The starting design was an 87-residue minibinder that lay with two helices and their connecting loop against a largely helical face of its target, a DUF4258 domain-containing protein from unclassified candidate division KSB1. All structures and binding effects described here were computed, and none was measured.

Target sequence: MAPVPEKILWLVSRGYIEFSGKGYKQLFAGPYDEDDVKNAILFGQVVKKERDETKVAKHKYTIIGPAQNGVSLYCCGKIRKKISGEEYFIITFHDDKS

Starting design: SIAADRAKLAKLQRQIDVVTPKAMPVIRKIVRLHAELGNIPAPQRKKLFNQLKKYKNQLDPISRKYDRVQRRLDAALGGGGAAADDQ

Predicted complex (target, then binder):
């Protein structure tokens, strides 16, 4: 396992975080809010780093870390470029029961 | 005016530059504690999270003003390629 890149920590801490449509449904329907996802990324570890299927030069990160109550969350995301700057884009997240 | 908006952007950027360096030591502390401990204890995680949230709360209103002035400046400079119907 590897440390979360400092750039991702910065983006998340600054609030430059966005969710996919699935991610928003998980926020709405589930017991974990955006702060839980931020906490998991800030204090988690990268367990998998892979090329984004849509772009060769970009990577997706699988991060496992604690929600605010200590439960492990699985968070898959990537750095995404926008006109206003970069953001951390959450593709999906859920508790990591195993 | 264009000159007035450029001056406003410079002032807002200085305000951002005052706050931003205060958050970086907290991020680097998280990196260091992970390297030393592996698992940061919950009370310390809560303290670090709240410190970062404090700086985010200071930066957000400044960044919103910056974005508003930047959009106005872009419009005054001929639309800057960003379509006029920004809704």
């Amino acid at each position: 396992m590897a440390p979360v890149p400092e750039k991702i920590l910065w983006l998340v801490s600054r609030g430059y975080i966005e969710f996919s449509g699935k991610g928003y449904k998980q926020l709405f329907a589930g017991p974990y809010d955006e702060d839980d996802v931020k906490n998991a990324i800030l204090f988690g570890q990268v367990v998998k780093k892979e090329r984004d299927e849509t772009k060769v030069a970009k990577h997706k990160y699988t991060i496992i870390g604690p929600a605010q109550n200590g439960v492990s969350l699985y968070c898959c995301g990537k750095i995404r470029k926008k006109i206003s700057g970069e953001e951390y884009f959450i593709i999906t997240f859920h508790d990591d029961k195993s | 005016s264009i000159a007035a908006d450029r001056a406003k952007l410079a002032k807002l950027q200085r305000q951002i530059d005052v706050v931003t360096p205060k958050a970086m030591p907290v991020i680097r502390k998280i990196v260091r504690l992970h390297a030393e401990l592996g698992n940061i204890p919950a009370p310390q995680r809560k303290k670090l999270f709240n410190q970062l949230k404090k700086y985010k709360n200071q930066l957000d209103p400044i960044s919103r003003k910056y974005d508003r002035v930047q959009r106005r400046l872009d419009a005054a400079l001929g639309g800057g390629g960003a379509a006029a119907d920004d809704q």

The binder's first helix covered target Leu9 and Trp10, both helices and the loop enclosed target Phe43, and the second helix ran past target Asp35 and Arg14. Each round modified the current lead, the best design up to that point.

## Round 1: S63E

Binder Ser63, in the second helix, hydrogen-bonded to target Arg14. Placed in the starting design, S63E shifted predicted binding strongly in its favor and gave a new lead. The glutamate formed a salt bridge with Arg14 and a hydrogen bond to target Tyr16. Its reach and charge probably outweighed two lost contacts, from binder Asp60 to Arg14 and binder Ile27 to target Glu6.

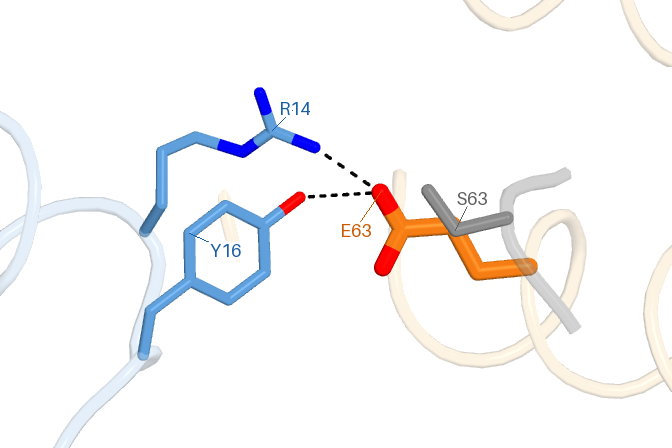
S63E beside target Arg14 and Tyr16, with the old side chain gray, the new one orange and target residues blue. In every panel, a dashed line is a polar contact in that particular model; the text follows the consensus of the predictions, so the two can differ.

## Round 2: R45E, F49L and E63Q

In the binder's second helix, Arg45 rested on target Phe43 and Pro66, Phe49 on target Asp35, Lys38, Asn39, Leu42 and Phe43, and Glu63 paired with target Arg14. For this variant, binding was expected to fall far below the current lead. No reliable pose emerged. Charge reversal, a smaller hydrophobe or the neutralized glutamate could each have contributed.

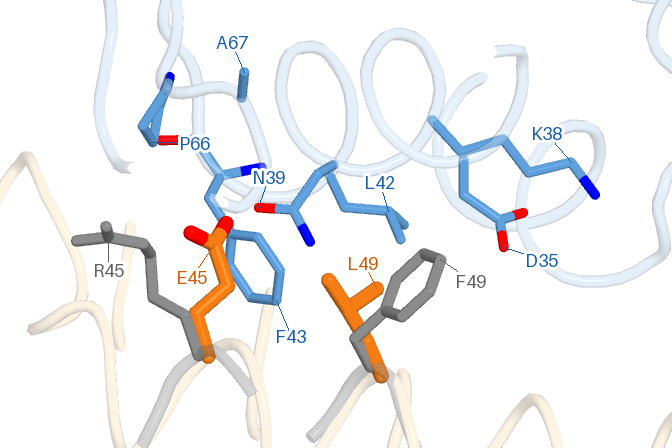
F49L and R45E laid onto the earlier pose, near target Leu42, Phe43 and Pro66.

## Round 3: L52S

Binder Leu52, in the second helix, lay against target Ser13 and Leu42. Modelled binding moved sharply downward after L52S. The binder could not be placed with confidence, suggesting that a small polar serine could not replace leucine's hydrophobic bulk.

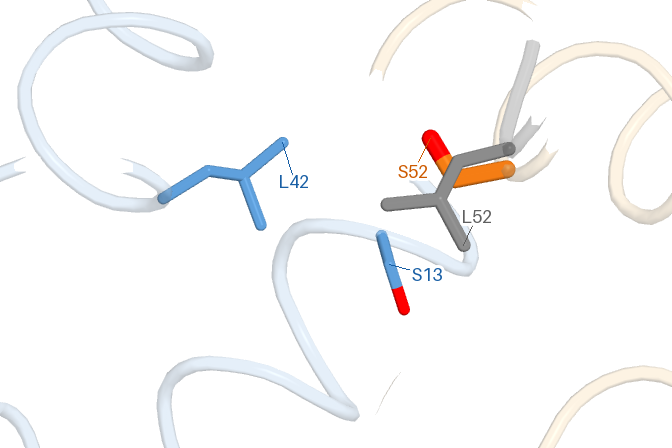
L52S beside target Ser13 and Leu42.

## Round 4: T20D, I30W and E63Q

In the first helix, binder Thr20 touched target Trp10 and Ile30 touched target Phe43, while binder Glu63 held target Arg14. Together, the substitutions produced a large unfavorable shift in predicted binding, with no dependable pose. E63Q recurred from round 2, but the indole's bulk or the new aspartate might equally have been responsible.

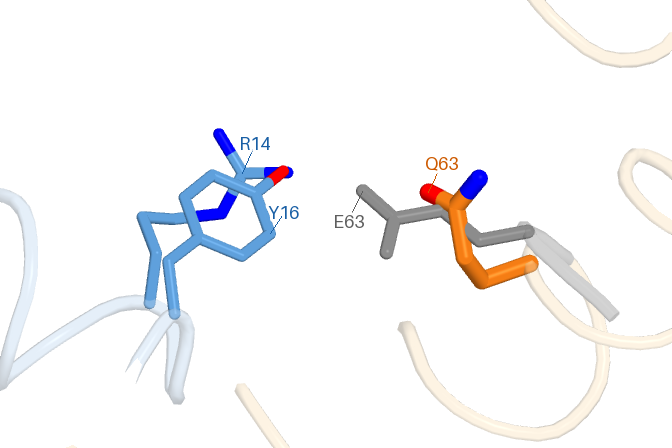
E63Q laid onto the earlier pose, near target Arg14 and Tyr16.

## Round 5: K53R

Binder Lys53, in the second helix, formed a salt bridge with target Asp35. With K53R, binding was expected to decrease greatly. Arginine kept the bridge, so the contacts did not explain the loss.

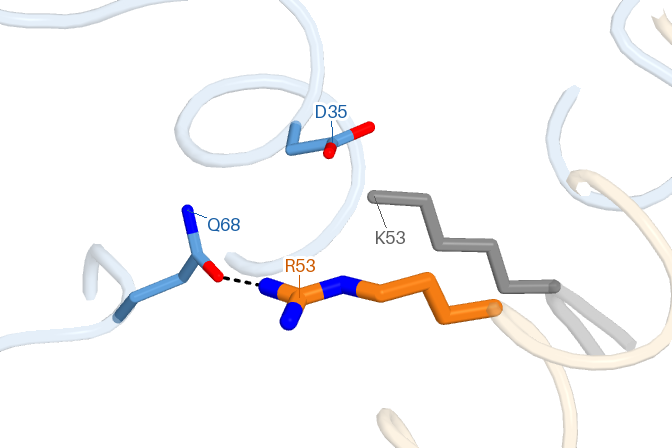
K53R beside target Asp35 and Gln68.

## Round 6: F49Y

Binder Phe49 sat against the target helix running from Asp35 to Phe43. After F49Y, modelled binding moved neither appreciably up nor down, and the lead was retained. Tyrosine preserved the packing and added a hydrogen bond to Asp35, whose benefit may have been offset by the cost of desolvating the hydroxyl.

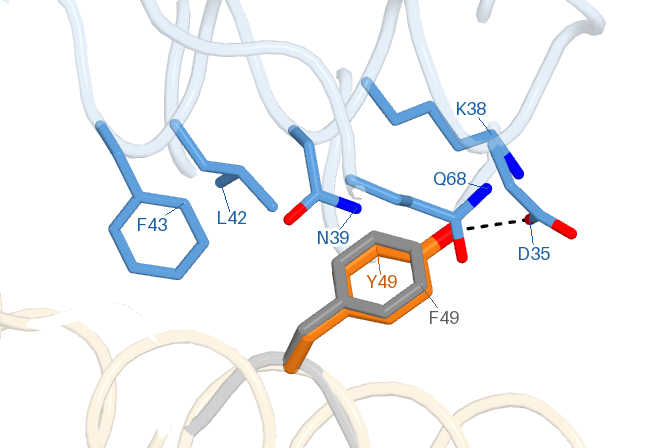
F49Y among target Asp35, Lys38, Asn39, Leu42 and Phe43.

## Round 7: L48I, F49I and K56R

In the second helix, binder Leu48 and Phe49 shared target Phe43, while Lys56 lay on target Arg14 and Gly15, near the like charge of Lys38. These substitutions shifted predicted binding very unfavorably. Ile48 still touched Phe43, but Ile49 kept only that partner, Arg56 left Gly15, and binder Lys53 lost its salt bridge. Binder Ile27 and Ile30 gained contacts, apparently too little compensation. Removing the broad aromatic ring was a plausible cause, though not an isolated one.

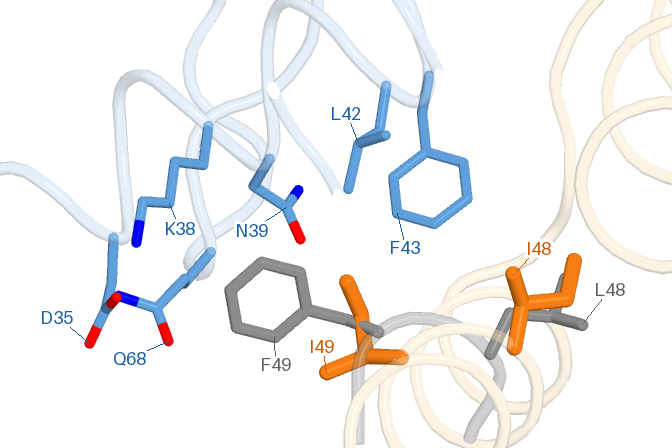
F49I and L48I near target Asp35, Lys38, Asn39, Leu42 and Phe43.

## Round 8: I27Q, L48Y and E63D

Binder Ile27, in the first helix, covered target Leu9 and Trp10, Leu48 met target Phe43, and Glu63 reached target Arg14 and Tyr16. Binding of this variant was expected to drop steeply, and its placement was uncertain. Added polarity, a larger ring or a shorter acid could each have disturbed the fit.

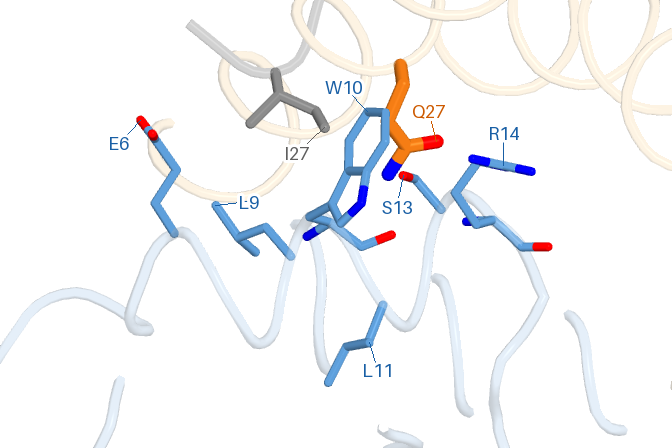
I27Q laid onto the earlier pose, near target Leu9 and Trp10.

## Round 9: I27S

Binder Ile27, the partner of target Leu9 and Trp10, was next changed alone. Computed binding moved far downward with I27S, and no credible pose was found. This patch probably needed hydrophobic cover, an inference consistent with the glutamine variant in round 8.

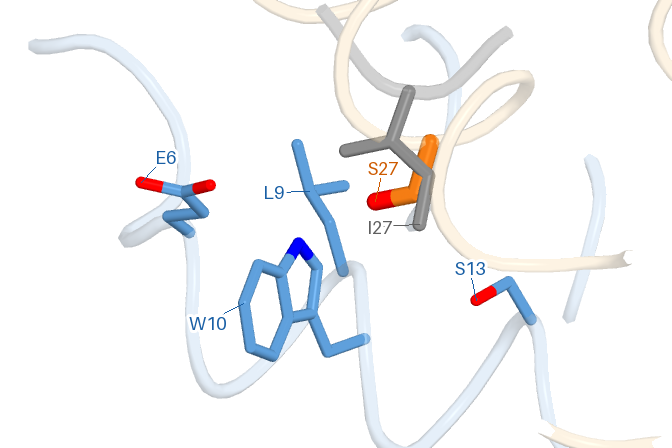
I27S beside target Glu6, Leu9, Trp10 and Ser13.

## Round 10: F49Y, K56T and L59Y

Binder Phe49 adjoined target Leu42 and its neighbors, while Lys56 and Leu59, farther along the second helix, leaned on target Arg14. The combination was predicted to shift binding markedly for the worse. Tyr49 behaved as before, Thr56 traded its packing for a hydrogen bond to the target Ser13 backbone, and Tyr59 touched target Trp10 and Arg14. Because F49Y alone had been neutral, suspicion fell on the other substitutions or their interplay.

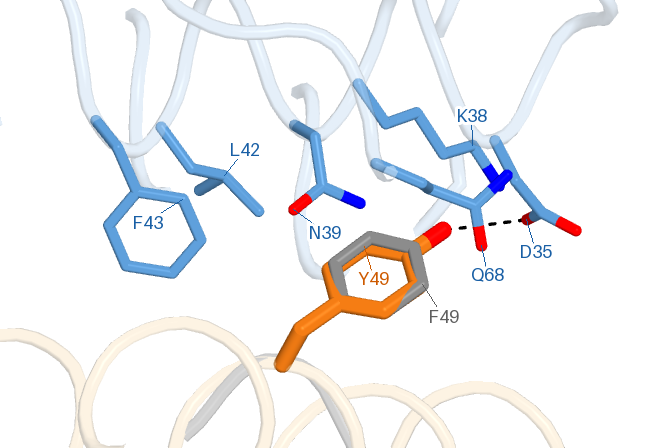
F49Y near target Asp35, Lys38, Asn39, Leu42 and Phe43.

## Round 11: T20E, R28K and H34K

Along the first helix, binder Thr20 touched target Trp10, Arg28 grazed target Glu6, and His34 rested on target Phe43 while hydrogen-bonding to the Leu42 backbone. Binding was expected to increase with this variant, which became the current lead. Glu20 kept Trp10 and added a salt bridge to target Arg14, Lys28 paired with Glu6, and Lys34 retained histidine's contacts while also reaching the target Gly44 backbone. Better electrostatic matching probably helped, although no substitution could be credited individually.

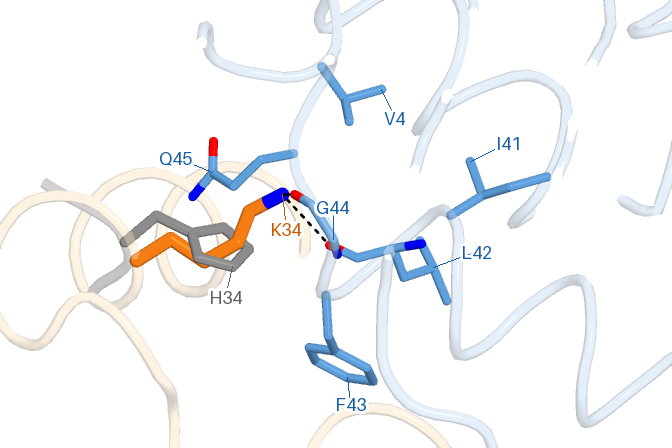
H34K beside target Leu42, Phe43 and Gly44.

## Round 12: K8R

Binder Lys8, early in the first helix, had no persistent target contact. After K8R, modelled binding stayed about level, and the substitution was not kept. Arginine likewise found no steady partner, as suited a conservative exchange away from the interface.

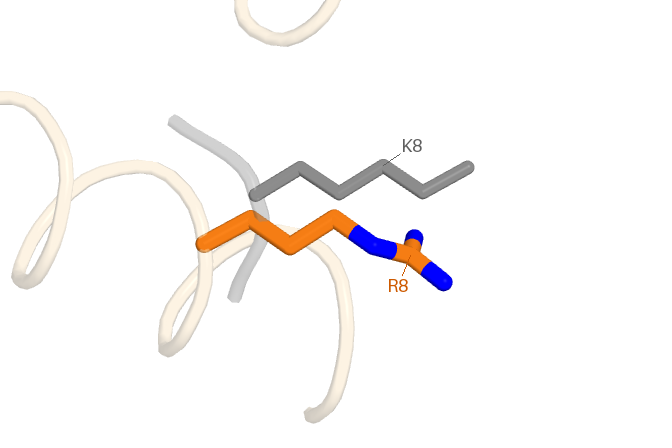
K8R, with no target residue close enough to be drawn.

## Round 13: L59Y

Binder Leu59 lay against target Arg14. L59Y left predicted binding roughly where it was and was not adopted. Tyrosine maintained the packing, although binder Glu20 lost its bridge to Arg14. This tolerance pointed toward K56T in round 10, but the lead had since changed.

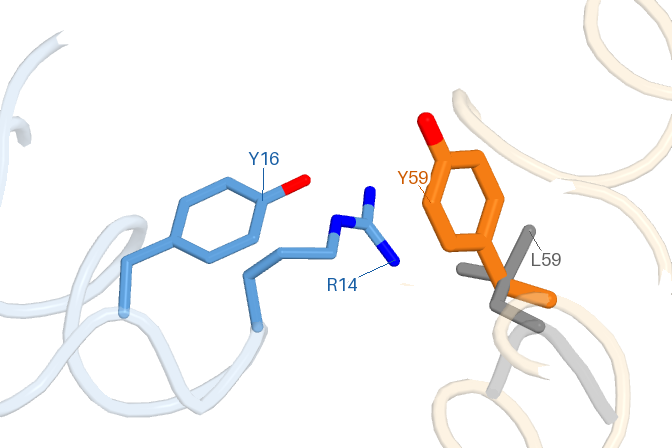
L59Y near target Arg14 and Tyr16.

## Round 14: I40L

Binder Ile40, in the connecting loop, touched target Phe43. With I40L, binding was expected to decrease substantially, and no trustworthy pose remained. Since the residues are isomers, side-chain shape may have mattered, perhaps through isoleucine's β-branch supporting the loop.

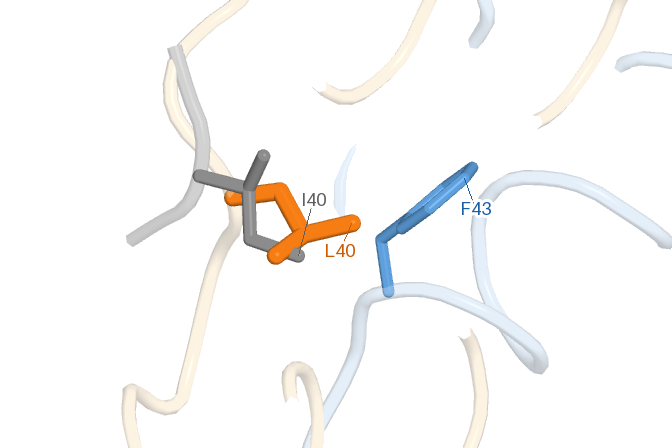
I40L laid onto the earlier pose, beside target Phe43.

## Round 15: K11A, I16M and L48H

Binder Lys11 and Ile16, in the first helix, made no lasting target contact, whereas Leu48 pressed on target Phe43. Modelled binding moved steeply downward, without a well-defined pose. A polar imidazole in the hydrophobic cluster was the likeliest cause, though indirect effects on the binder's fold remained possible.

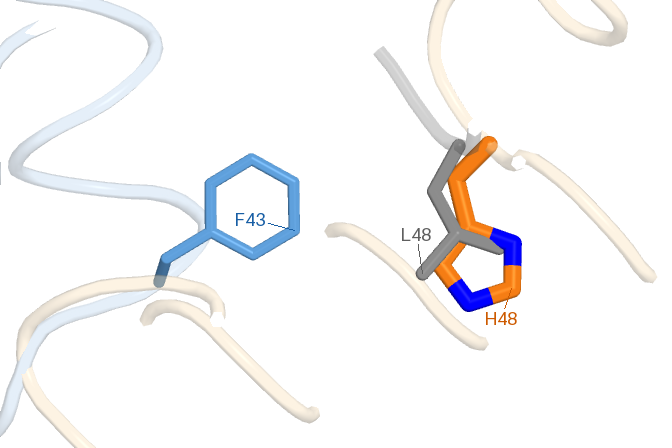
L48H laid onto the earlier pose, next to target Phe43.

## Round 16: K8R, I16M and L48H

Binder Lys8 and Ile16 lay outside the interface, and Leu48 again supplied the contact with target Phe43. These substitutions shifted predicted binding heavily downward and left the pose unresolved. K8R alone had been neutral, which implicated the pair shared with round 15, without separating L48H from I16M.

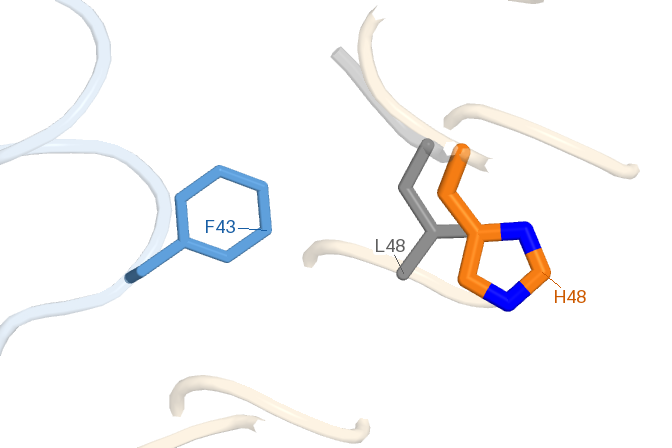
L48H from this variant laid onto the earlier pose, with target Phe43.

## The final design

The best design came from round 11 and carried T20E, R28K, H34K and S63E. Its interface was modelled confidently, and its predicted binding far exceeded that of the start.

Final design: SIAADRAKLAKLQRQIDVVEPKAMPVIKKIVRLKAELGNIPAPQRKKLFNQLKKYKNQLDPIERKYDRVQRRLDAALGGGGAAADDQ

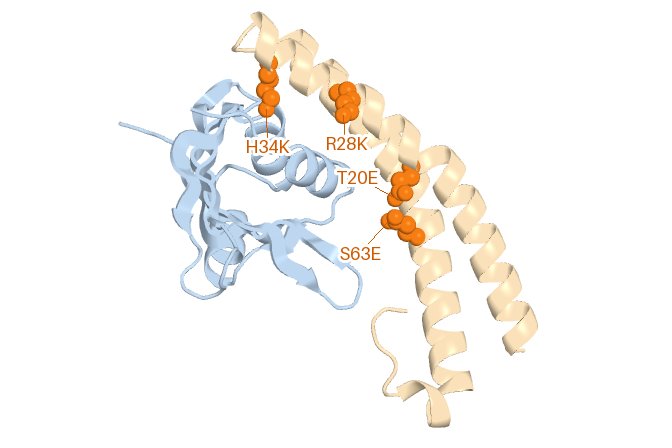
The final complex, with the target pale blue, the binder pale orange and substituted side chains as orange spheres.

The predictions favored a hydrophobic center. Binder Ile27 covered target Leu9 and Trp10, Leu52 met target Leu42, and Ile30, Ile40 and Leu48 surrounded target Phe43, beside an aromatic at binder position 49, either phenylalanine or tyrosine. Around this center they favored long, complementary charges: binder Glu63 for target Arg14 and binder Lys53 for target Asp35. Supported only as a group were binder Glu20 for Arg14, Lys28 for target Glu6 and Lys34 for the target backbone at Leu42 and Gly44.

The predictions argued against serine at binder positions 27 and 52, and against even the conservative I40L and K53R. Replacing Leu48, putting an aliphatic residue at 49, or shortening or neutralizing Glu63 also appeared unfavorable, although these were tested only in combination.